# Reading a minibinder interface on Endonuclease III

The target was Endonuclease III, a DNA repair enzyme, from a Candidatus Bathyarchaeota archaeon.

Target sequence, possibly a single domain: MIPIDRHINRIAHRTGIVEGNAGYDEVRRRLEEAADEDQYLDIHLALIQFGREICRARNPRCSECFLRDLCPTFQERQEKNAANEIGAAAGI

Starting 90-residue minibinder: QNLGARIKGQFLLAKLFVKKLRKKYGKKSKKFKKKAKKIVRQIKKYLKSKKKKIKKLSKKEKKRAKKALKSVFKILEGKDDDEVVDALLN

In silico complex, binder last:
């Protein structure tokens, strides 16, 4: 069984691995479907470290995430930033 | 930290994304194949960029990283991008 903490839960919701108000049990099931049982601990620790260093709660380092182009959260933030930059440039 | 664990964690996320793309577009879709192959190329680039970092590890750390990444290398070794996509779905 893969333990789910706040880092792993945040990653799963940001990346769209789970949708809506999915709970920790659904996050755990999705991860366990993709992993072998003897890898559960390694996967758990790896995702916590990814959440601490790259997909952080504050100021995520999306430029260091090779999945950023597929991440709904990154796309939403890029669209918001692009709209702001277009507005500023248009004020020529 | 444990470089092997970082790579394995991101590889797991990549695998989940490919499965999500298949569910969304269908395995035979040109959109699925294009997007899934882009993920595969990003995995290969990422691993290539970490090759120097792995070489600088101590003998013990290098052995640990190779063990942790054995399944990742097995999926990638000797396969073109389409074959890797198929391997990720299984």
């Amino acid at each position: 069984m893969i333990p789910i903490d706040r880092h792993i839960n945040r990653i799963a919701h940001r990346t769209g691995i789970v949708e809506g108000n999915a709970g920790y049990d659904e996050v755990r099931r999705r991860l366990e479907e993709a992993a072998d049982e003897d890898q559960y601990l390694d996967i758990h620790l790896a995702l916590i470290q990814f959440g601490r260093e790259i997909c952080r709660a504050r100021n995520p380092r999306c430029s260091e995430c090779f999945l950023r182009d597929l991440c709904p959260t990154f796309q939403e933030r890029q669209e918001k930033n692009a709209a702001n930059e277009i507005g500023a440039a248009a004020g020529i | 930290q444990n470089l092997g664990a970082r790579i394995k964690g991101q590889f797991l996320l990549a695998k989940l994304f490919v499965k999500k793309l298949r569910k969304k577009y269908g395995k035979k879709s040109k959109k699925f194949k294009k997007k899934a192959k882009k993920i595969v190329r990003q995995i290969k680039k990422y691993l290539k960029s970490k090759k120097k970092k792995i070489k600088k590890l101590s003998k013990k750390e290098k052995k640990r990283a190779k063990k942790a990444l054995k399944s990742v290398f097995k999926i990638l070794e000797g396969k073109d991008d389409d074959e890797v996509v198929d391997a990720l779905l299984n």

The site was mostly helical, with hydrophobic target residues such as L47, F50, F66 and L67 alongside acidic D42, E53 and D69. The binder's first helix supplied most contacts, while its second reached target F66, D69 and L70.

All structures and binding effects here were computed, not measured, so each is a prediction. Every mutant was compared with the parent sequence, meaning the best design up to that point, and all substitutions were in the binder.

## 1. L12→F

With L12→F in the first helix, affinity was predicted to rise. Leucine had touched target A34 and I43; phenylalanine kept both and added L31 and A35. The larger ring probably filled this hydrophobic patch better, and the mutant became the parent sequence.

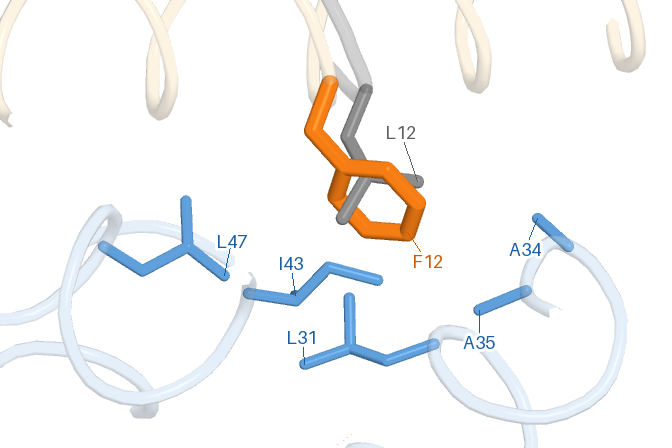
L12→F is shown with the old side chain gray, the new one orange, and target L31, A34, A35 and I43 blue. In every panel, a dashed line is a polar contact in that particular model; the description keeps to bonds found in a majority of the models.

## 2. Q10→N and K15→R

Under Q10→N and K15→R, predicted binding was worse. Arginine preserved lysine's hydrogen bond to the target A34 backbone. Asparagine still met target F50 and F66 but lost glutamine's bond to the F66 backbone, perhaps because it was one carbon shorter. Neither substitution was kept.

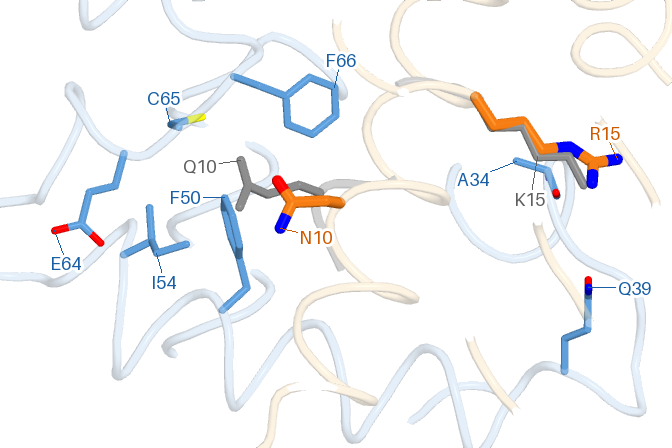
Q10→N and K15→R appear with target A34, F50 and F66.

## 3. G9→A and L13→I

Taken together, G9→A and L13→I gave tighter modelled binding than the parent sequence. Glycine had only grazed target A46 and L47, whereas alanine's methyl group settled against both and F50. Isoleucine retained leucine's hydrophobic partners and added target T15. Closer packing or alanine's greater helix propensity may have helped, and both substitutions were carried forward.

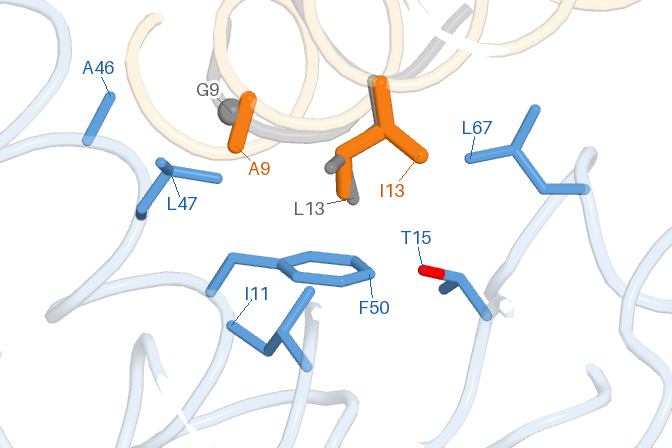
G9→A and L13→I appear with target T15, A46, L47 and F50.

## 4. Q10→A and I13→L

As computed, Q10→A with I13→L was a loss for binding. Alanine gave up target F50, L67 and the hydrogen bond to the F66 backbone, while leucine lost target I11 and T15. Either could have loosened the interface, and the parent sequence stood.

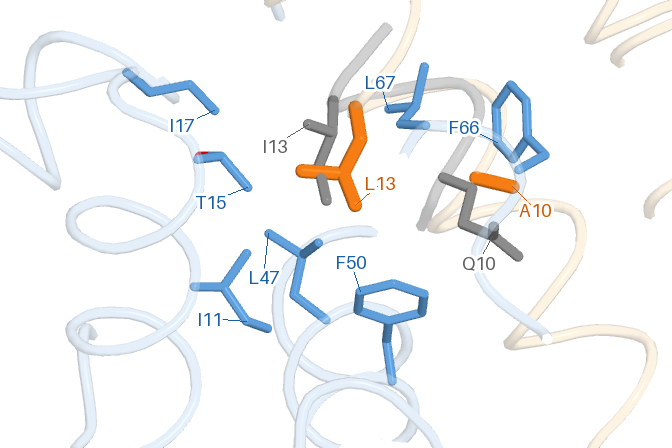
Q10→A and I13→L appear with target I11, T15, F50 and F66.

## 5. K20→A and K23→R

The prediction for K20→A with K23→R flagged an affinity loss. Alanine removed a salt bridge to target E19 and a hydrogen bond to the G16 backbone. Arginine traded a salt bridge with target E33 for contact with positively charged R30. Losing both charge pairs at once may have mattered, and the mutant was dropped.

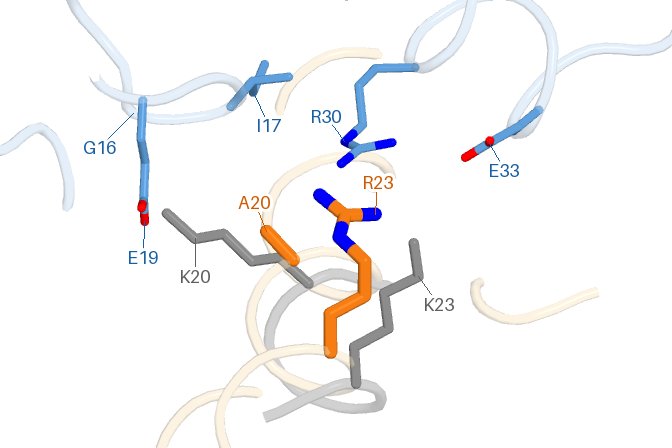
K20→A and K23→R appear with target G16, E19, R30 and E33.

## 6. R6→K and K15→W

When the binder carried R6→K and K15→W, its predicted affinity fell sharply. Lysine kept the salt bridge to target E53 but lost the one to E64. Tryptophan rested on target A34 without the former backbone hydrogen bond. These polar losses plausibly contributed, though their shares could not be separated. Neither substitution was retained.

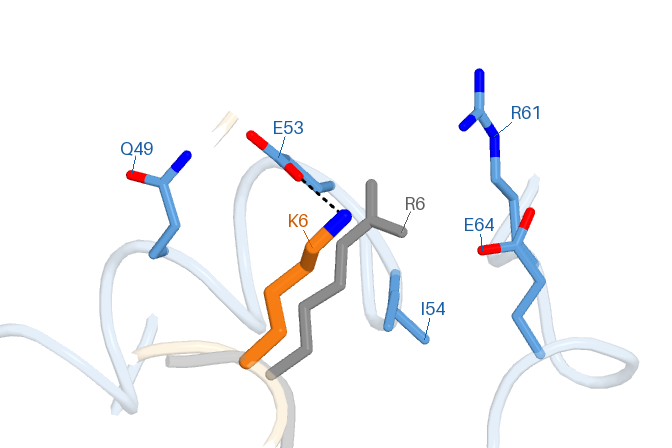
R6→K is shown with target E53, I54 and E64.

## 7. A9→P and K15→D

Under A9→P and K15→D, modelled binding was far worse. Proline lost contact with target L47 and, lacking a backbone amide hydrogen, probably strained the first helix. The short aspartate scarcely reached target A34, to which lysine had donated a hydrogen bond. The parent sequence remained.

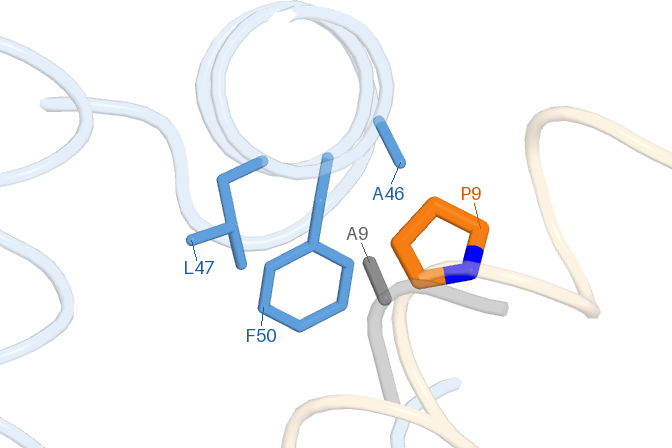
A9→P is shown with target A46, L47 and F50.

## 8. Q10→A and A14→L

The mutant combining Q10→A and A14→L was expected to bind far less tightly than the parent sequence. Removing glutamine again cost contact with target F50 and the F66 backbone bond. Leucine added target L67, but its bulk may have displaced the helix, since contacts with target I11, A46 and E53 diminished elsewhere. Both substitutions were discarded.

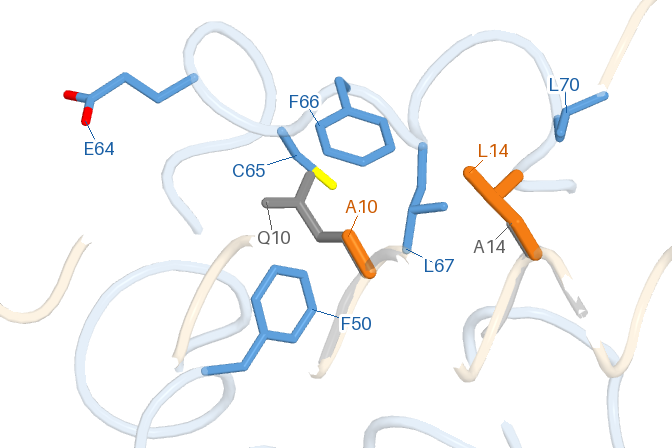
Q10→A and A14→L appear with target F50, F66 and L67.

## 9. K15→M and F17→H

By prediction, K15→M with F17→H was a setback for binding. Methionine touched target A34 but could not donate lysine's hydrogen bond. Histidine bonded to the target T15 backbone, replacing phenylalanine's packing against T15, I17, L67 and L70. A polar ring probably suited that largely nonpolar patch less well, and the pair was not kept.

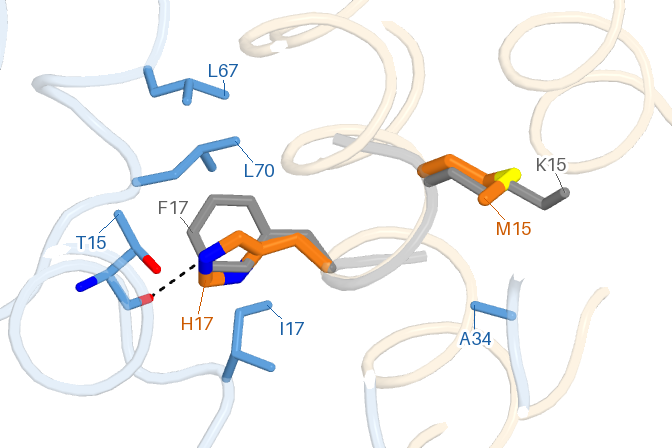
K15→M and F17→H appear with target T15, A34, L67 and L70.

## 10. Q10→L and F17→H

For Q10→L with F17→H, the computed signal was lower affinity. Leucine added target C65 but had no amide to bond with the F66 backbone. Histidine engaged target T15 while again forfeiting I17, L67 and L70. Each position apparently lost chemistry suited to its surroundings, and the parent sequence stayed.

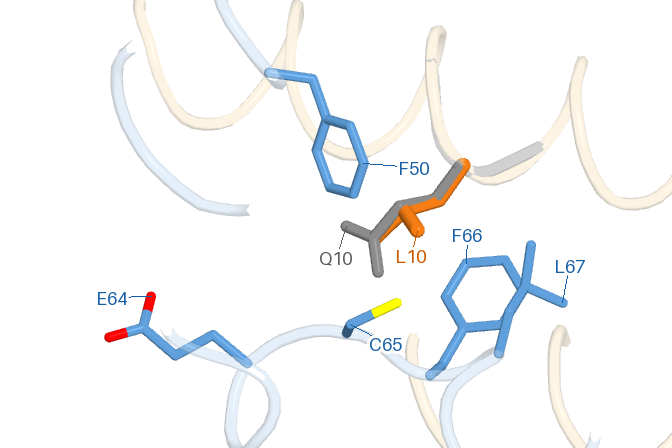
Q10→L is shown with target F50, C65, F66 and L67.

## 11. K38→R

With K38→R in the second helix, affinity was predicted to hold about steady. Neither side chain made a lasting target contact in this comparison, which probably explained why exchanging one positive residue for another mattered little. Lysine was retained.

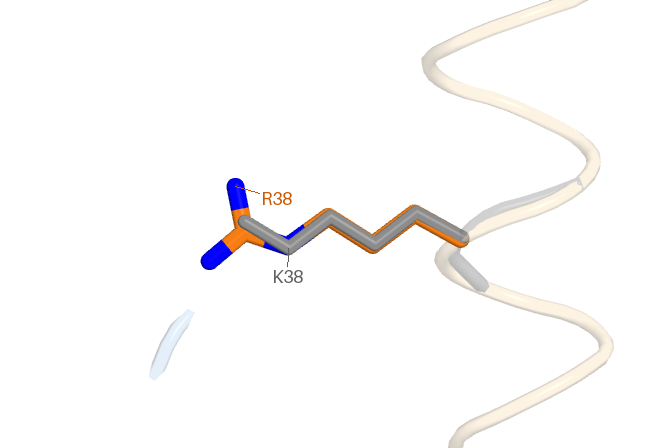
K38→R is shown with no target residue near enough to draw.

## 12. K23→R and Y46→F

Under K23→R and Y46→F, predicted binding was better. Arginine again left target E33 for the like-charged R30, and phenylalanine, on the second helix, kept tyrosine's contact with target F66. These local contacts did not explain the gain, although new packing elsewhere, binder F12 against target L47 and binder L16 against target L31, may have contributed. Both substitutions entered the parent sequence.

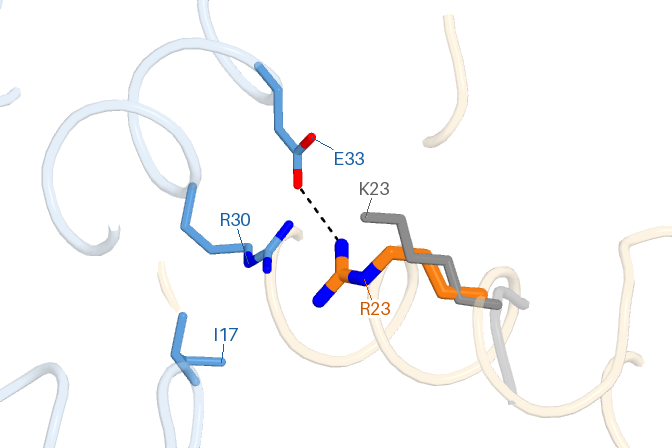
K23→R is shown with target I17, R30 and E33.

## 13. K19→R and Q42→K

As a pair, K19→R and Q42→K were expected to give tighter binding than the parent sequence. Arginine stayed against target A34 and added a hydrogen bond to the E33 backbone. On the second helix, lysine kept contact with target F66 and formed a salt bridge to D69. Adding polar bonds while preserving packing plausibly helped, and both were carried forward.

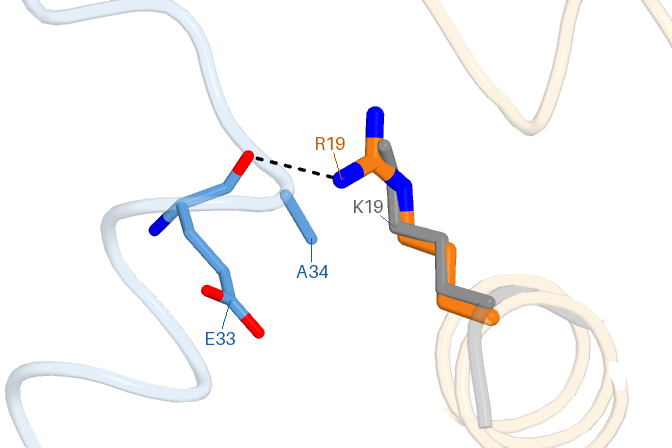
K19→R is shown with target E33 and A34.

## 14. R6→N and K20→A

As modelled, R6→N with K20→A was roughly a non-event for binding. Asparagine replaced the salt bridge to target E53 with a hydrogen bond, and alanine let go of target G16. Binder Q10 gained a bond to the target E64 backbone, possibly offsetting those losses. The parent sequence was unchanged.

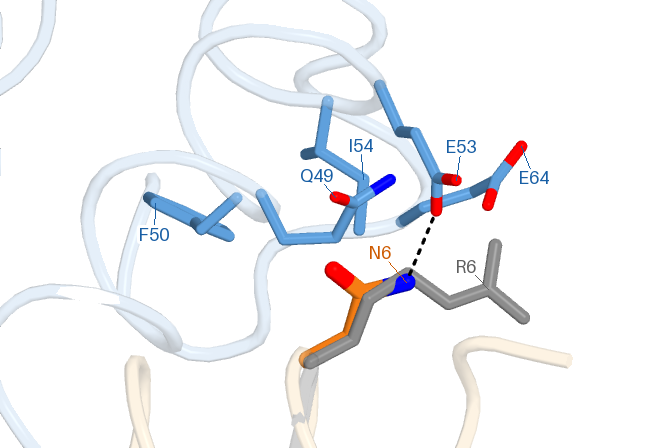
R6→N is shown with target E53, I54 and E64.

## 15. A14→I and R19→Y

The prediction for A14→I with R19→Y flagged a large affinity loss. Isoleucine touched target F66 as well as L67, while binder F17 lost target L67, suggesting crowding. Tyrosine lay against target E33 and A34 without arginine's backbone hydrogen bond. Either could have hurt, and neither was kept.

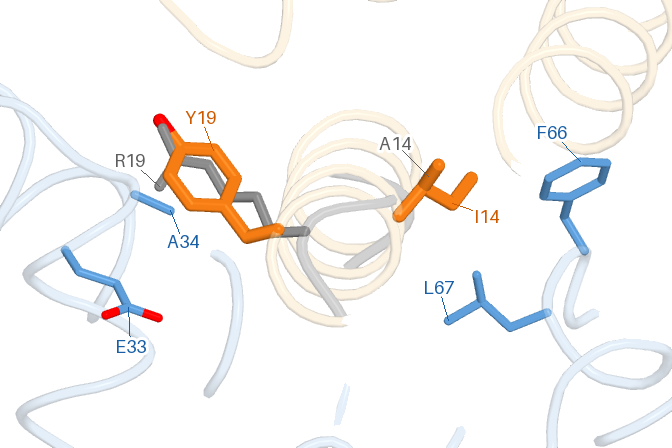
A14→I and R19→Y appear with target E33, A34, F66 and L67.

## 16. F17→M and R19→N

When the binder carried F17→M and R19→N, its computed affinity hardly moved. Methionine preserved phenylalanine's contacts with target T15, L67 and L70, suggesting that a flexible hydrophobic chain could stand in for the ring. Asparagine lost the target E33 backbone bond and only brushed A34, with no evident net penalty. The mutant was not adopted.

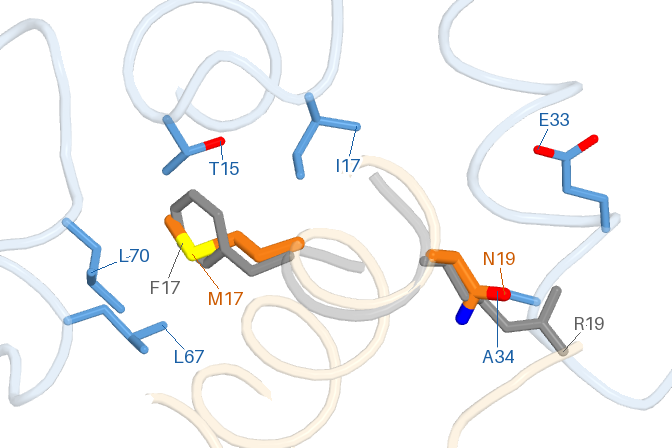
F17→M and R19→N appear with target T15, E33, A34, L67 and L70.

## 17. Q10→L and K20→D

Under Q10→L and K20→D, modelled binding was weaker. Leucine gained target C65 and L67 but sacrificed the F66 backbone bond. Aspartate exchanged the bond to target G16 for a salt bridge with R30, against which binder R23 no longer packed. The new contacts apparently did not repay the lost ones, and the parent sequence stood.

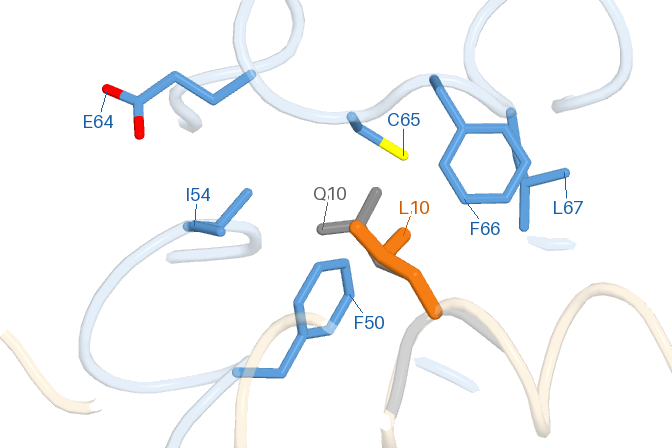
Q10→L is shown with target F50, C65, F66 and L67.

## 18. R6→N and S58→P

Taken together, R6→N and S58→P were predicted to tighten binding. Asparagine kept target I54 but lost the E53 salt bridge, while binder Q10 again gained a bond to the target E64 backbone. Binder position 58 lay in a loop and had no stable target contact before or after. Proline may have stiffened that loop, but the contacts left the cause unresolved. Both substitutions were kept.

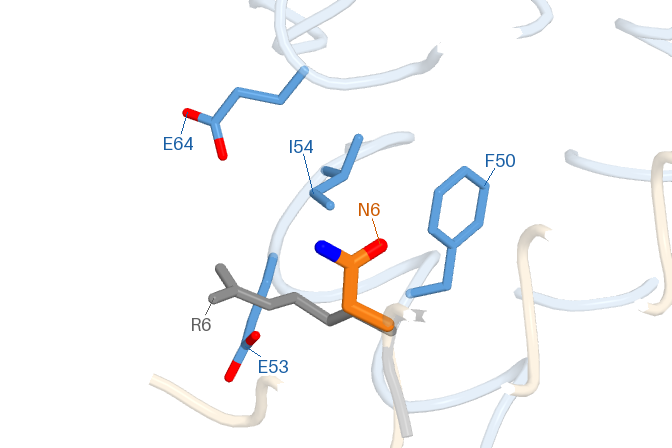
R6→N is shown with target F50, E53, I54 and E64.

## 19. Q10→K and F17→R

As computed, Q10→K with F17→R was a heavy loss for binding. Lysine kept the target F66 backbone bond and paired with D69, but lost F50, C65 and the E64 bond. Arginine bonded to the backbones of target T15 and L70, abandoning phenylalanine's packing there and on L67. Bringing charges onto hydrophobic surface probably carried a high desolvation cost, and the mutant was discarded.

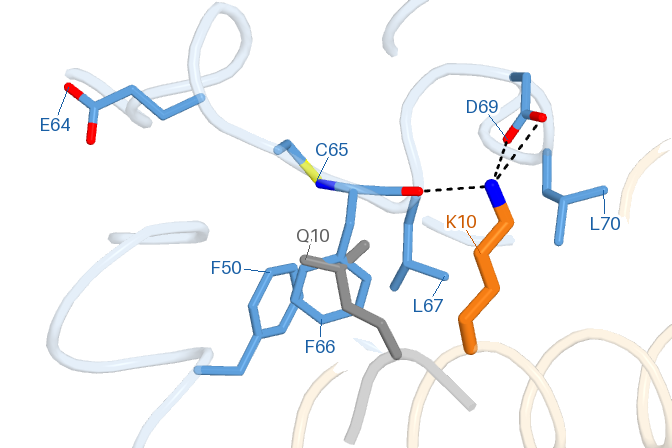
Q10→K is shown with target F50, E64, F66 and D69.

## The final design and what the target favored

The best design overall was mutant 18: QNLGANIKAQFFIAKLFVRKLRRKYGKKSKKFKKKAKKIVRKIKKFLKSKKKKIKKLPKKEKKRAKKALKSVFKILEGKDDDEVVDALLN

It carried R6→N, G9→A, L12→F, L13→I, K19→R, K23→R, Q42→K, Y46→F and S58→P. Its predicted binding was far better than that of the start, and its interface was modelled with confidence.

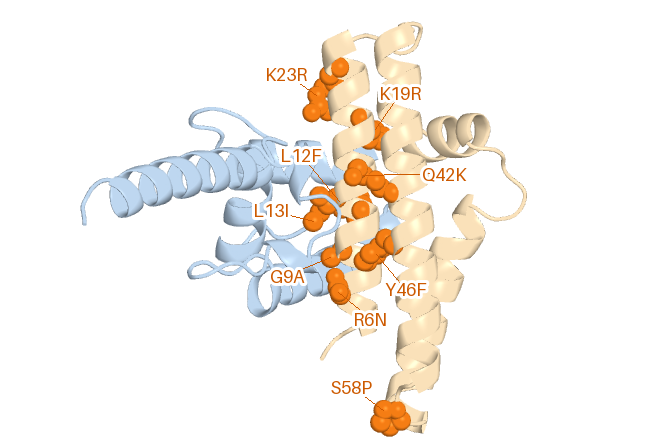
The final complex shows the target pale blue, the binder pale orange and the substituted side chains as orange spheres.

The predictions favored a closely fitted hydrophobic face on the binder's first helix: alanine at 9 against target A46, L47 and F50, phenylalanine at 12 near target L31 and I43, isoleucine at 13 against target I11 and L67, and a nonpolar residue at 17. Only L12→F improved the prediction in isolation, so the other preferences were inferred from pairs. On the second helix, binder I39, I43 and F46 covered target L70 and F66.

Around that face, the predictions favored long polar side chains able to reach the target backbone: binder Q10 to target E64 and F66, binder K15 to target A34, and binder R19 to target E33. Binder K8 supplied a salt bridge to target D42.

They argued against proline at binder position 9, bulk at 14, polar or charged residues at 17, and replacing Q10 or K15, even when the replacement made new contacts.